# Substitutions at a minibinder's interface with a Tox-PL-2 protein

Target: MTNEGEKISAIQIQQIQAIAKQYDIGTCSQCAAAIKSYLKSQNIQGRHIRVETFSPYGLQGIIYDDGTNQQIATNGFHEGIAINIGVEKVFDNIYNQGKPIDQWFQDLVVIPGNQLNLINKEQF

Starting binder: QPLTRKERRGEREAKAFAEFLRALLASGKSADEIRREFDSFLANNFAPRSAFLFRLFFQDQYPERYARYFLQ

In silico complex, binder last:
Amino acid sequence: MTNEGEKISAIQIQQIQAIAKQYDIGTCSQCAAAIKSYLKSQNIQGRHIRVETFSPYGLQGIIYDDGTNQQIATNGFHEGIAINIGVEKVFDNIYNQGKPIDQWFQDLVVIPGNQLNLINKEQF
Amino acid sequence: QPLTRKERRGEREAKAFAEFLRALLASGKSADEIRREFDSFLANNFAPRSAFLFRLFFQDQYPERYARYFLQ
């Protein structure tokens, strides 16, 4: 039976942050995989989330983050790990300290005419 | 679902840019002509935010051509 607990310790949060800090732009999937692996080892539940761009005009690929004023993807996707710690927060290679998921998604900017789709890759 | 006003504008801008870029890159024009026409088209047809994103797209997808046209 999986534990549905939401309690995560400050030490566990610090470890997530330390893991995320190791990953640069362009390695979002590796970052998400590493954070997910750690959380599974700790029996902490979360979501592996992904955003993907789509354009019927062949203009997909860019994801720009207004929160940090930088481009975070050139290949049309970005990934992170969402954990419920009071509010649901996403940890990724950009926001090592975690960011509320609504703000995380709202700050993602794509080329005009693109769609940005949020996908749950895995609930663990 | 019907598109919002912002989404309709985005569709028009994307179509215009994609058609323009395809024609420009197939034109056989010199690098200077391409640079000038690209800069002019973006300035004349899009708000600064859209122009910024379209330029970033070109830089990302055609980095060698971008360097030839804009960094030479």

The target is a Tox-PL-2 domain-containing protein from Cyanobacteriota, possibly a single domain of it. The site consists mostly of loops, around target residues Tyr57 to Thr74 and Val109 to Gly113, with Tyr64 and Gln71 on strands. Helix 1 of the 72-residue binder lies against the target's Tyr57, Leu59 and Gly113, while helix 3 covers the neighbouring, largely hydrophobic surface. All structures and binding effects here are computed, not measured.

## Helix 1 and the middle of helix 3

The first trial is A14G, which removes a binder methyl group resting on target Tyr57. It is predicted to boost binding and becomes the running best. Gly14 only grazes the target's Tyr57, Leu59 and Pro112, while binder Asp60 gains contact with target Ile62 and a hydrogen bond to target Thr74. Glycine usually costs helix stability, so the likely compensation is an easier fit in a tight space.

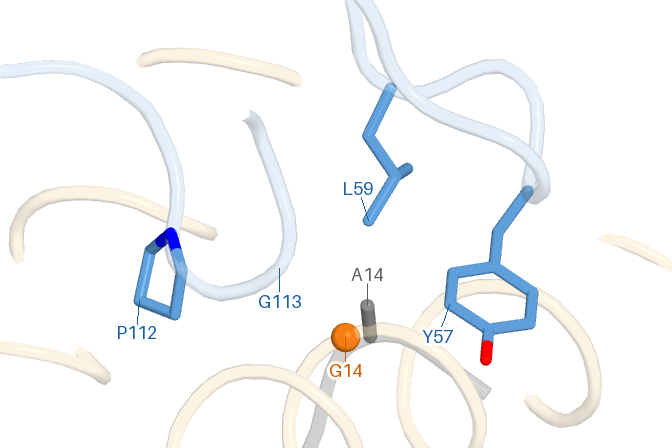
A14G beside target Tyr57, Leu59 and Pro112, with the old side chain gray, the new residue orange and the target's residues blue. Dashes in these pictures mark polar contacts in a single prediction; the text follows the consensus of the predictions, so the two can differ.

Next come G14S, L53M and L56Q together. Besides Gly14, they replace Leu53, which touches target Val109 and Pro112, and Leu56, which touches target Ile62 and Tyr64. The combination ranks worse. Ser14 hydrogen-bonds to the target's Pro112 backbone and Gln56 to its Gln71, while Met53 lies along its Val109 to Ile111. The backbone hydrogen bond between binder Gly10 and target Gly113 disappears, which may outweigh these gains, though no single substitution can be blamed.

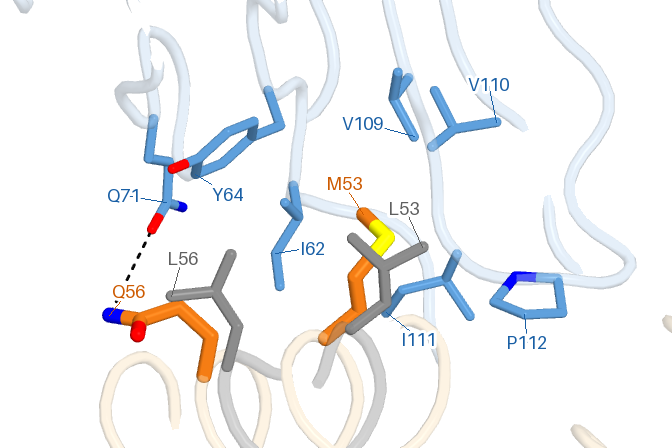
L53M and L56Q with target Ile62, Tyr64, Gln71 and Val109 to Pro112.

A18S adds a hydroxyl to an alanine nestled against target Tyr57 and Leu59. Predicted affinity is much lower. Ser18 keeps the leucine contact and hydrogen-bonds to the tyrosine's backbone, but that bond probably fails to repay the cost of taking a hydroxyl out of water.

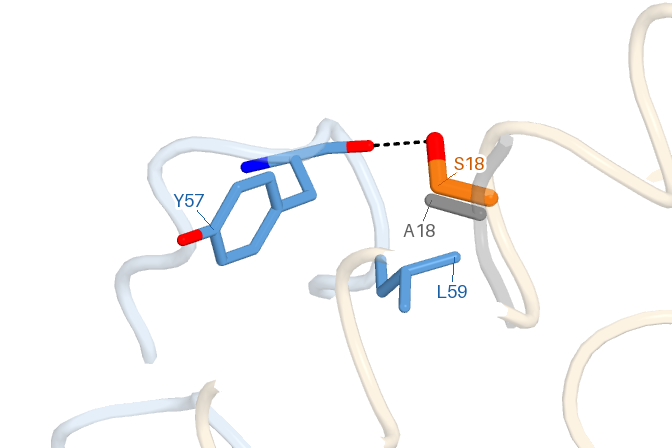
A18S next to target Tyr57 and Leu59.

On helix 3, F52N replaces the ring that leans on target Tyr64 with a small amide. The variant ranks far worse. Asn52 finds no lasting partner, and binder Leu56 and Phe57 both lose target Ile62, suggesting that the ring also helps seat the helix.

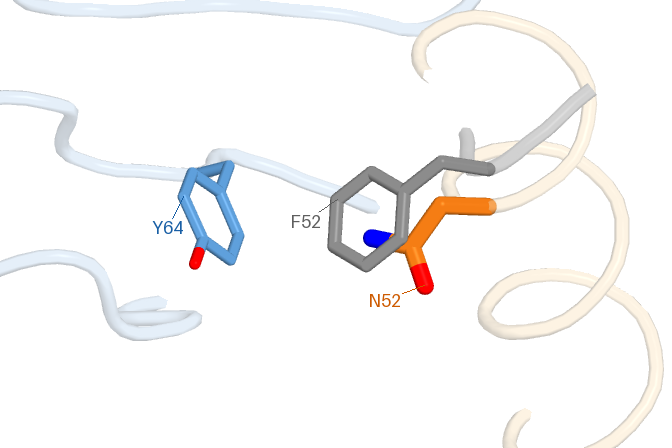
F52N opposite target Tyr64.

G14I puts a branched hydrophobic side chain where glycine skims target Tyr57, Leu59 and Pro112. This is predicted to be strongly deleterious. Ile14 touches the target's Tyr57, Leu59, Ile111 and Gly113, yet binder Gly10 loses its backbone hydrogen bond. The added bulk seems to wedge the backbones apart, so more contact need not mean a better fit.

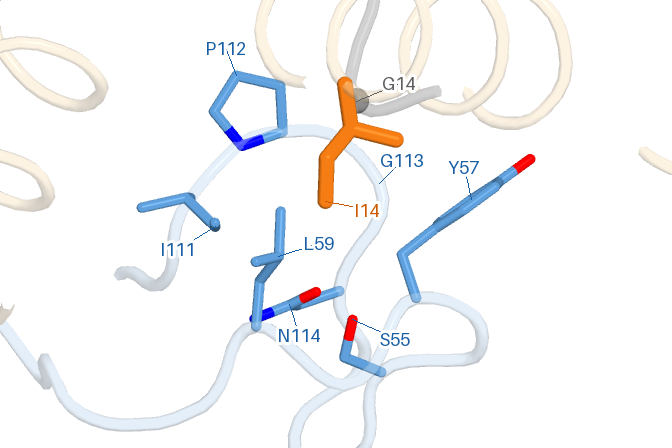
G14I among target Tyr57, Leu59 and Ile111 to Asn114.

L53I moves the branch point of the side chain lying on target Val109 and Pro112. It is predicted to diminish binding sharply. Ile53 keeps both partners and adds target Tyr64 and Ile111, while binder Asp60 loses its hydrogen bond to target Thr74. These contacts hardly explain so large a drop, although branching near the backbone may suit the helix poorly.

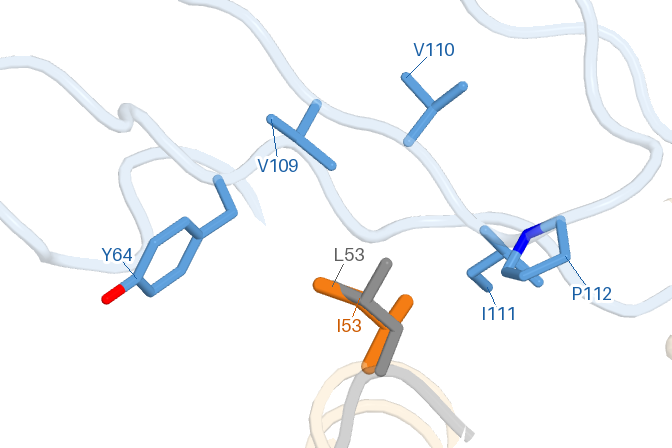
L53I with target Tyr64 and Val109 to Pro112.

## Around the target's Leu59, Tyr64 and Pro112

The following trial combines F17Y, R22M and D60A. Phe17 sits on target Leu59, Arg22 brushes target Tyr57, and Asp60 touches the target's Ile62 while hydrogen-bonding to its Gln71 and Thr74. The design ranks far worse, and the complex cannot be modelled reliably. Losing the aspartate's hydrogen bonds or burying the new tyrosine hydroxyl could each contribute.

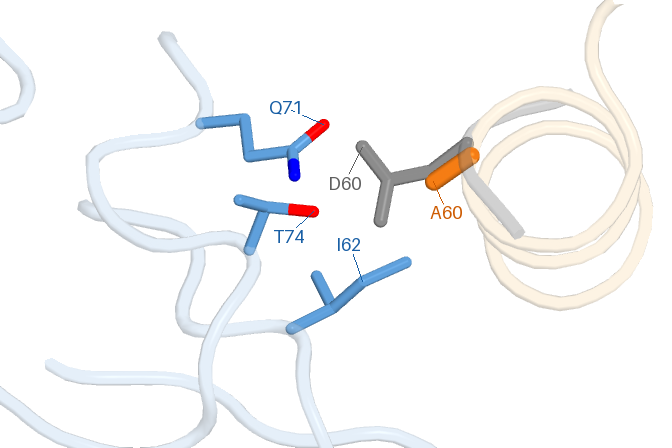
D60A overlaid on the earlier design's pose, near target Ile62, Gln71 and Thr74.

F52L offers target Tyr64 an aliphatic partner in place of the phenylalanine ring. Predicted affinity falls a long way. Leu52 still reaches the tyrosine, but binder Leu56, Phe57 and Asp60 all lose target Ile62. Taken with F52N, this suggests that the position needs the ring's size or flat shape as well as its hydrophobicity.

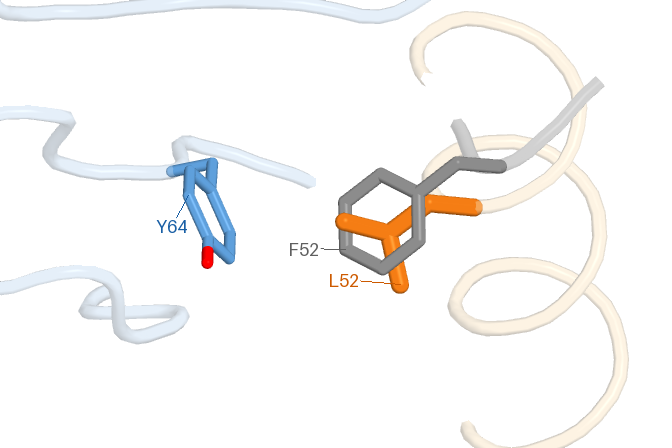
F52L beside target Tyr64.

E13H changes a glutamate that only just reaches target Pro112. The substitution is predicted to be deleterious. His13 makes no consistent target contact, binder Phe57 loses target Ile62, and binder Asp60 touches target Thr74 without its hydrogen bond. The cause is unclear, but histidine's weaker helix preference could matter next to a glycine.

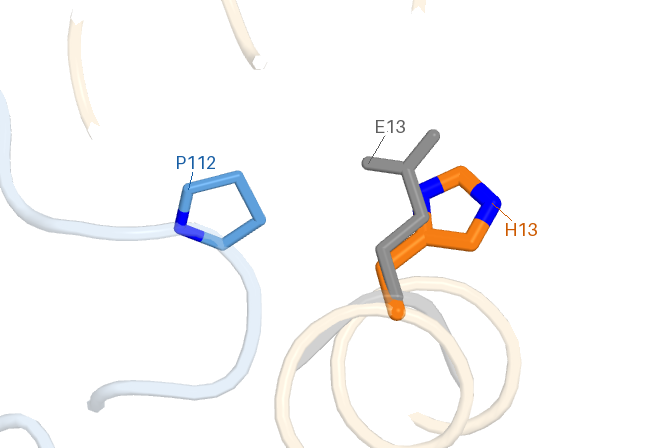
E13H near target Pro112.

With G14V, valine takes the place of the glycine facing target Tyr57, Leu59 and Pro112. It ranks far worse than the running best. Val14 meets the target's Tyr57, Leu59 and Gly113, and binder Gly10 again loses its backbone hydrogen bond. Valine is smaller than isoleucine but apparently still too large.

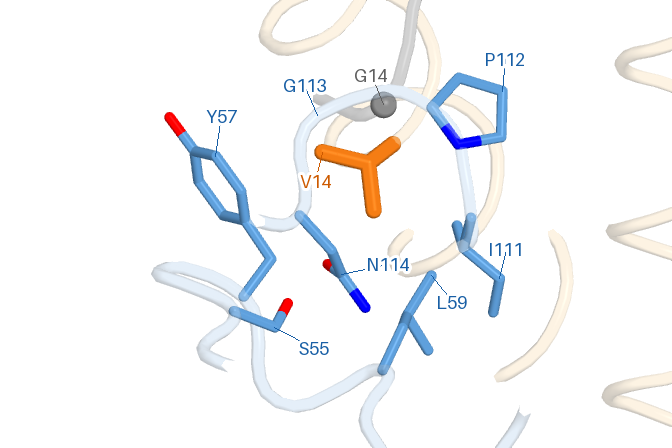
G14V among target Tyr57, Leu59, Pro112 and Gly113.

## The end of helix 3 and the Tyr57 loop of the target

Q61Y replaces a glutamine that hydrogen-bonds to the backbone of target Thr74. Binding is predicted to diminish greatly. Tyr61 keeps that bond and adds packing against target Gln60 and Ile62. However, binder Phe57 loses target Ile111 and binder Asp60 loses its bond to target Thr74, so accommodating the ring may shift helix 3.

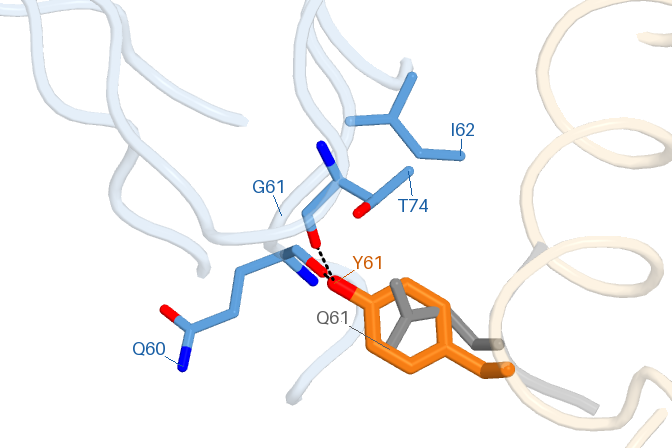
Q61Y with target Gln60, Ile62 and Thr74.

E11N, F17D and A18S all fall on helix 1. Glu11 hydrogen-bonds to target Tyr57, Phe17 covers target Leu59, and Ala18 touches both. Predicted affinity is far lower, with no dependable bound arrangement. A18S was already unfavorable alone, and a charged aspartate facing leucine plausibly adds to the cost.

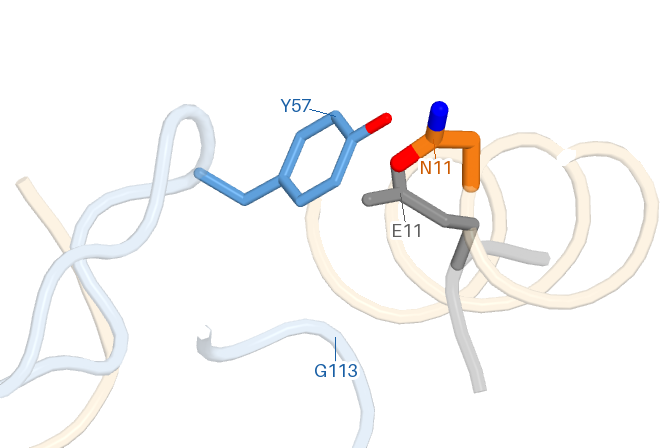
E11N superimposed on the earlier design's pose, with target Tyr57 and Gly113.

Another trial joins K15I, R22Y and F54M. Lys15 lies against target Tyr57, which Arg22 skims, and Phe54 rests on target Ile111 and Pro112. Together they are predicted to be highly deleterious, and the binder's placement becomes uncertain. Lost aromatic packing or crowding around the target tyrosine might be responsible, but the trial cannot separate them.

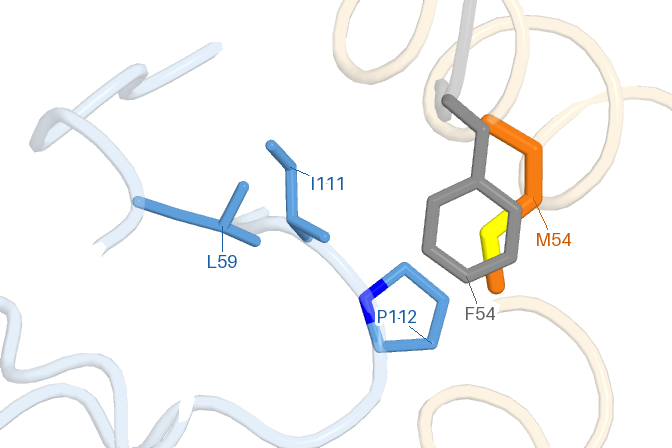
F54M with target Leu59, Ile111 and Pro112.

E11Y, G14F and S50F each introduce an aromatic ring. They replace the glutamate bonded to target Tyr57, the glycine next to that tyrosine, and a serine lightly touching target Pro112. The result ranks far worse, and no convincing complex emerges. Given the valine and isoleucine results, Phe14 is a reasonable suspect, though it is not tested alone.

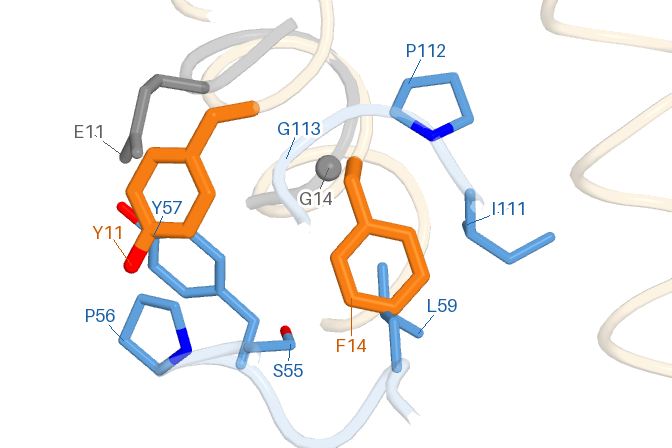
G14F and E11Y laid onto the earlier design's pose, near target Tyr57, Leu59 and Pro112.

## Helix 3 across the target's Ile62 and Ile111

D60T, Q61K and Y62F alter the end of helix 3 and the following loop. Asp60 contacts target Ile62, Gln71 and Thr74, Gln61 bonds to that threonine's backbone, and binder Tyr62 has no regular target partner. Predicted affinity is higher, and all three join A14G in the running best. Thr60 packs against the target's Ile62 and Thr74 and hydrogen-bonds to its Gln71. Lys61 keeps the backbone bond, and Phe62 still has no stable contact. Threonine's methyl and hydroxyl may suit this partly nonpolar patch, but the gain belongs to the set.

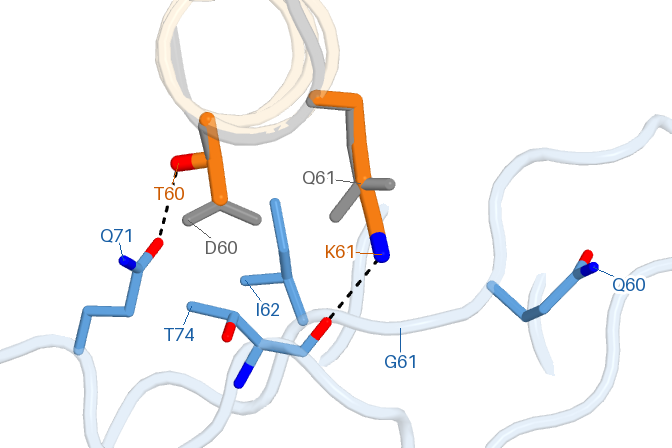
D60T and Q61K with target Ile62, Gln71 and Thr74.

On that background come R49N, F54E and F57L. Arg49 forms a salt bridge with target Asp66 and touches target Val109, Phe54 covers target Ile111 and Pro112, and Phe57 spans target Leu59, Ile62 and Ile111. The set is predicted to diminish binding severely and leaves no trustworthy pose. Removing a salt bridge, shrinking a side chain and placing charge on a hydrophobic patch could all contribute.

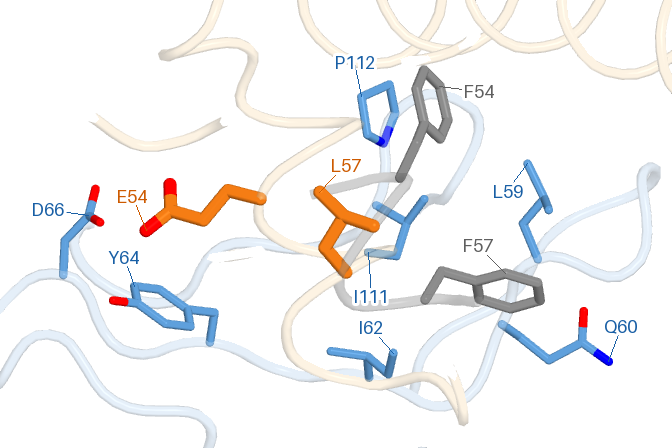
F57L and F54E overlaid on the earlier design's pose, with target Leu59, Ile62, Ile111 and Pro112.

F57M exchanges the ring spanning target Leu59, Ile62 and Ile111 for a flexible chain. This variant ranks worse. Met57 holds the target's Leu59 and Ile111 but misses its Ile62, and binder Glu11 loses its contacts with target Tyr57. Methionine probably fills this broad space less completely.

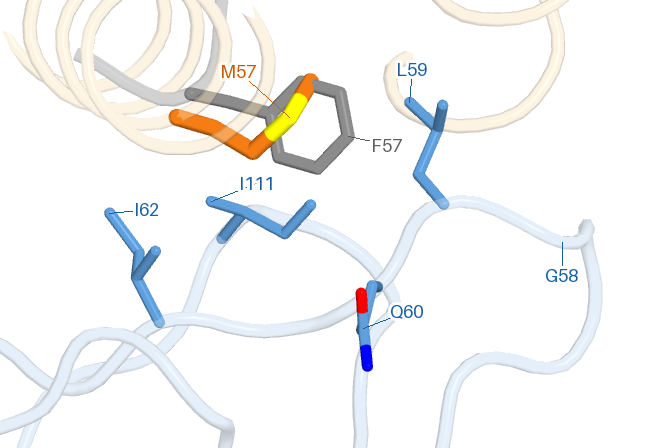
F57M among target Leu59, Ile62 and Ile111.

F54I, L56N and F57V replace the two phenylalanines that share target Ile111, along with the leucine now touching target Tyr64 and Gln71. Predicted affinity is much lower, and the binder cannot be placed with confidence. The replacements offer less hydrophobic surface and generally favor helices less, either of which may explain the result.

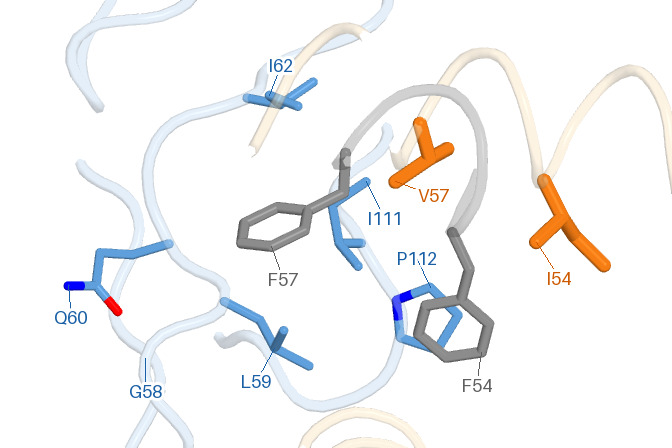
F57V and F54I superimposed on the earlier design's pose, with target Leu59, Ile62, Ile111 and Pro112.

## The whole interface

The best design overall carries A14G, D60T, Q61K and Y62F. It ranks far better than the starting binder, and its interface is predicted with confidence.

Final binder: QPLTRKERRGEREGKAFAEFLRALLASGKSADEIRREFDSFLANNFAPRSAFLFRLFFQTKFPERYARYFLQ

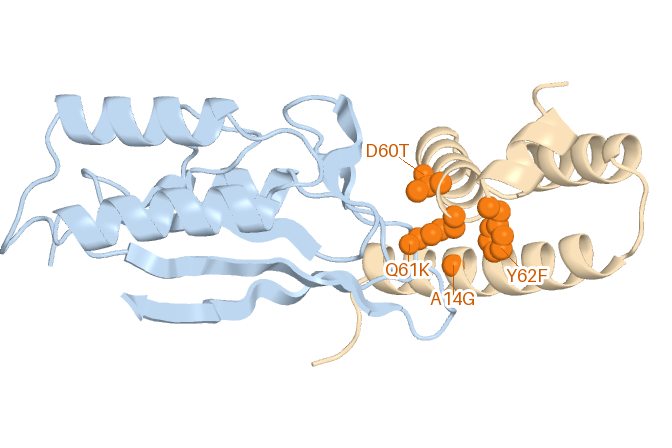
The final complex, with the target pale blue, the binder pale orange and the side chains that differ from the start as orange spheres.

On binder helix 1, the predictions favor a close approach. Glycine is preferred at position 14, where valine or isoleucine costs the backbone bond from binder Gly10 to target Gly113. Position 18 does better with alanine than serine against target Leu59. Binder Glu11, Lys15 and Phe17 remain around target Tyr57 and Leu59, although none is tested alone.

On helix 3, the predictions favor phenylalanine at 52 against target Tyr64, leucine at 53 on target Val109, Ile111 and Pro112, and phenylalanine at 57 across target Leu59, Ile62 and Ile111. Support for the binder's Arg49 salt bridge, its hydrophobic Phe54 and Leu56, and its Thr60, Lys61 and Phe62 comes only from combined substitutions. The modelled results argue against bulk at 14, smaller replacements for the rings at 52 and 57, isoleucine at 53 and tyrosine at 61, even where a substitution adds contacts.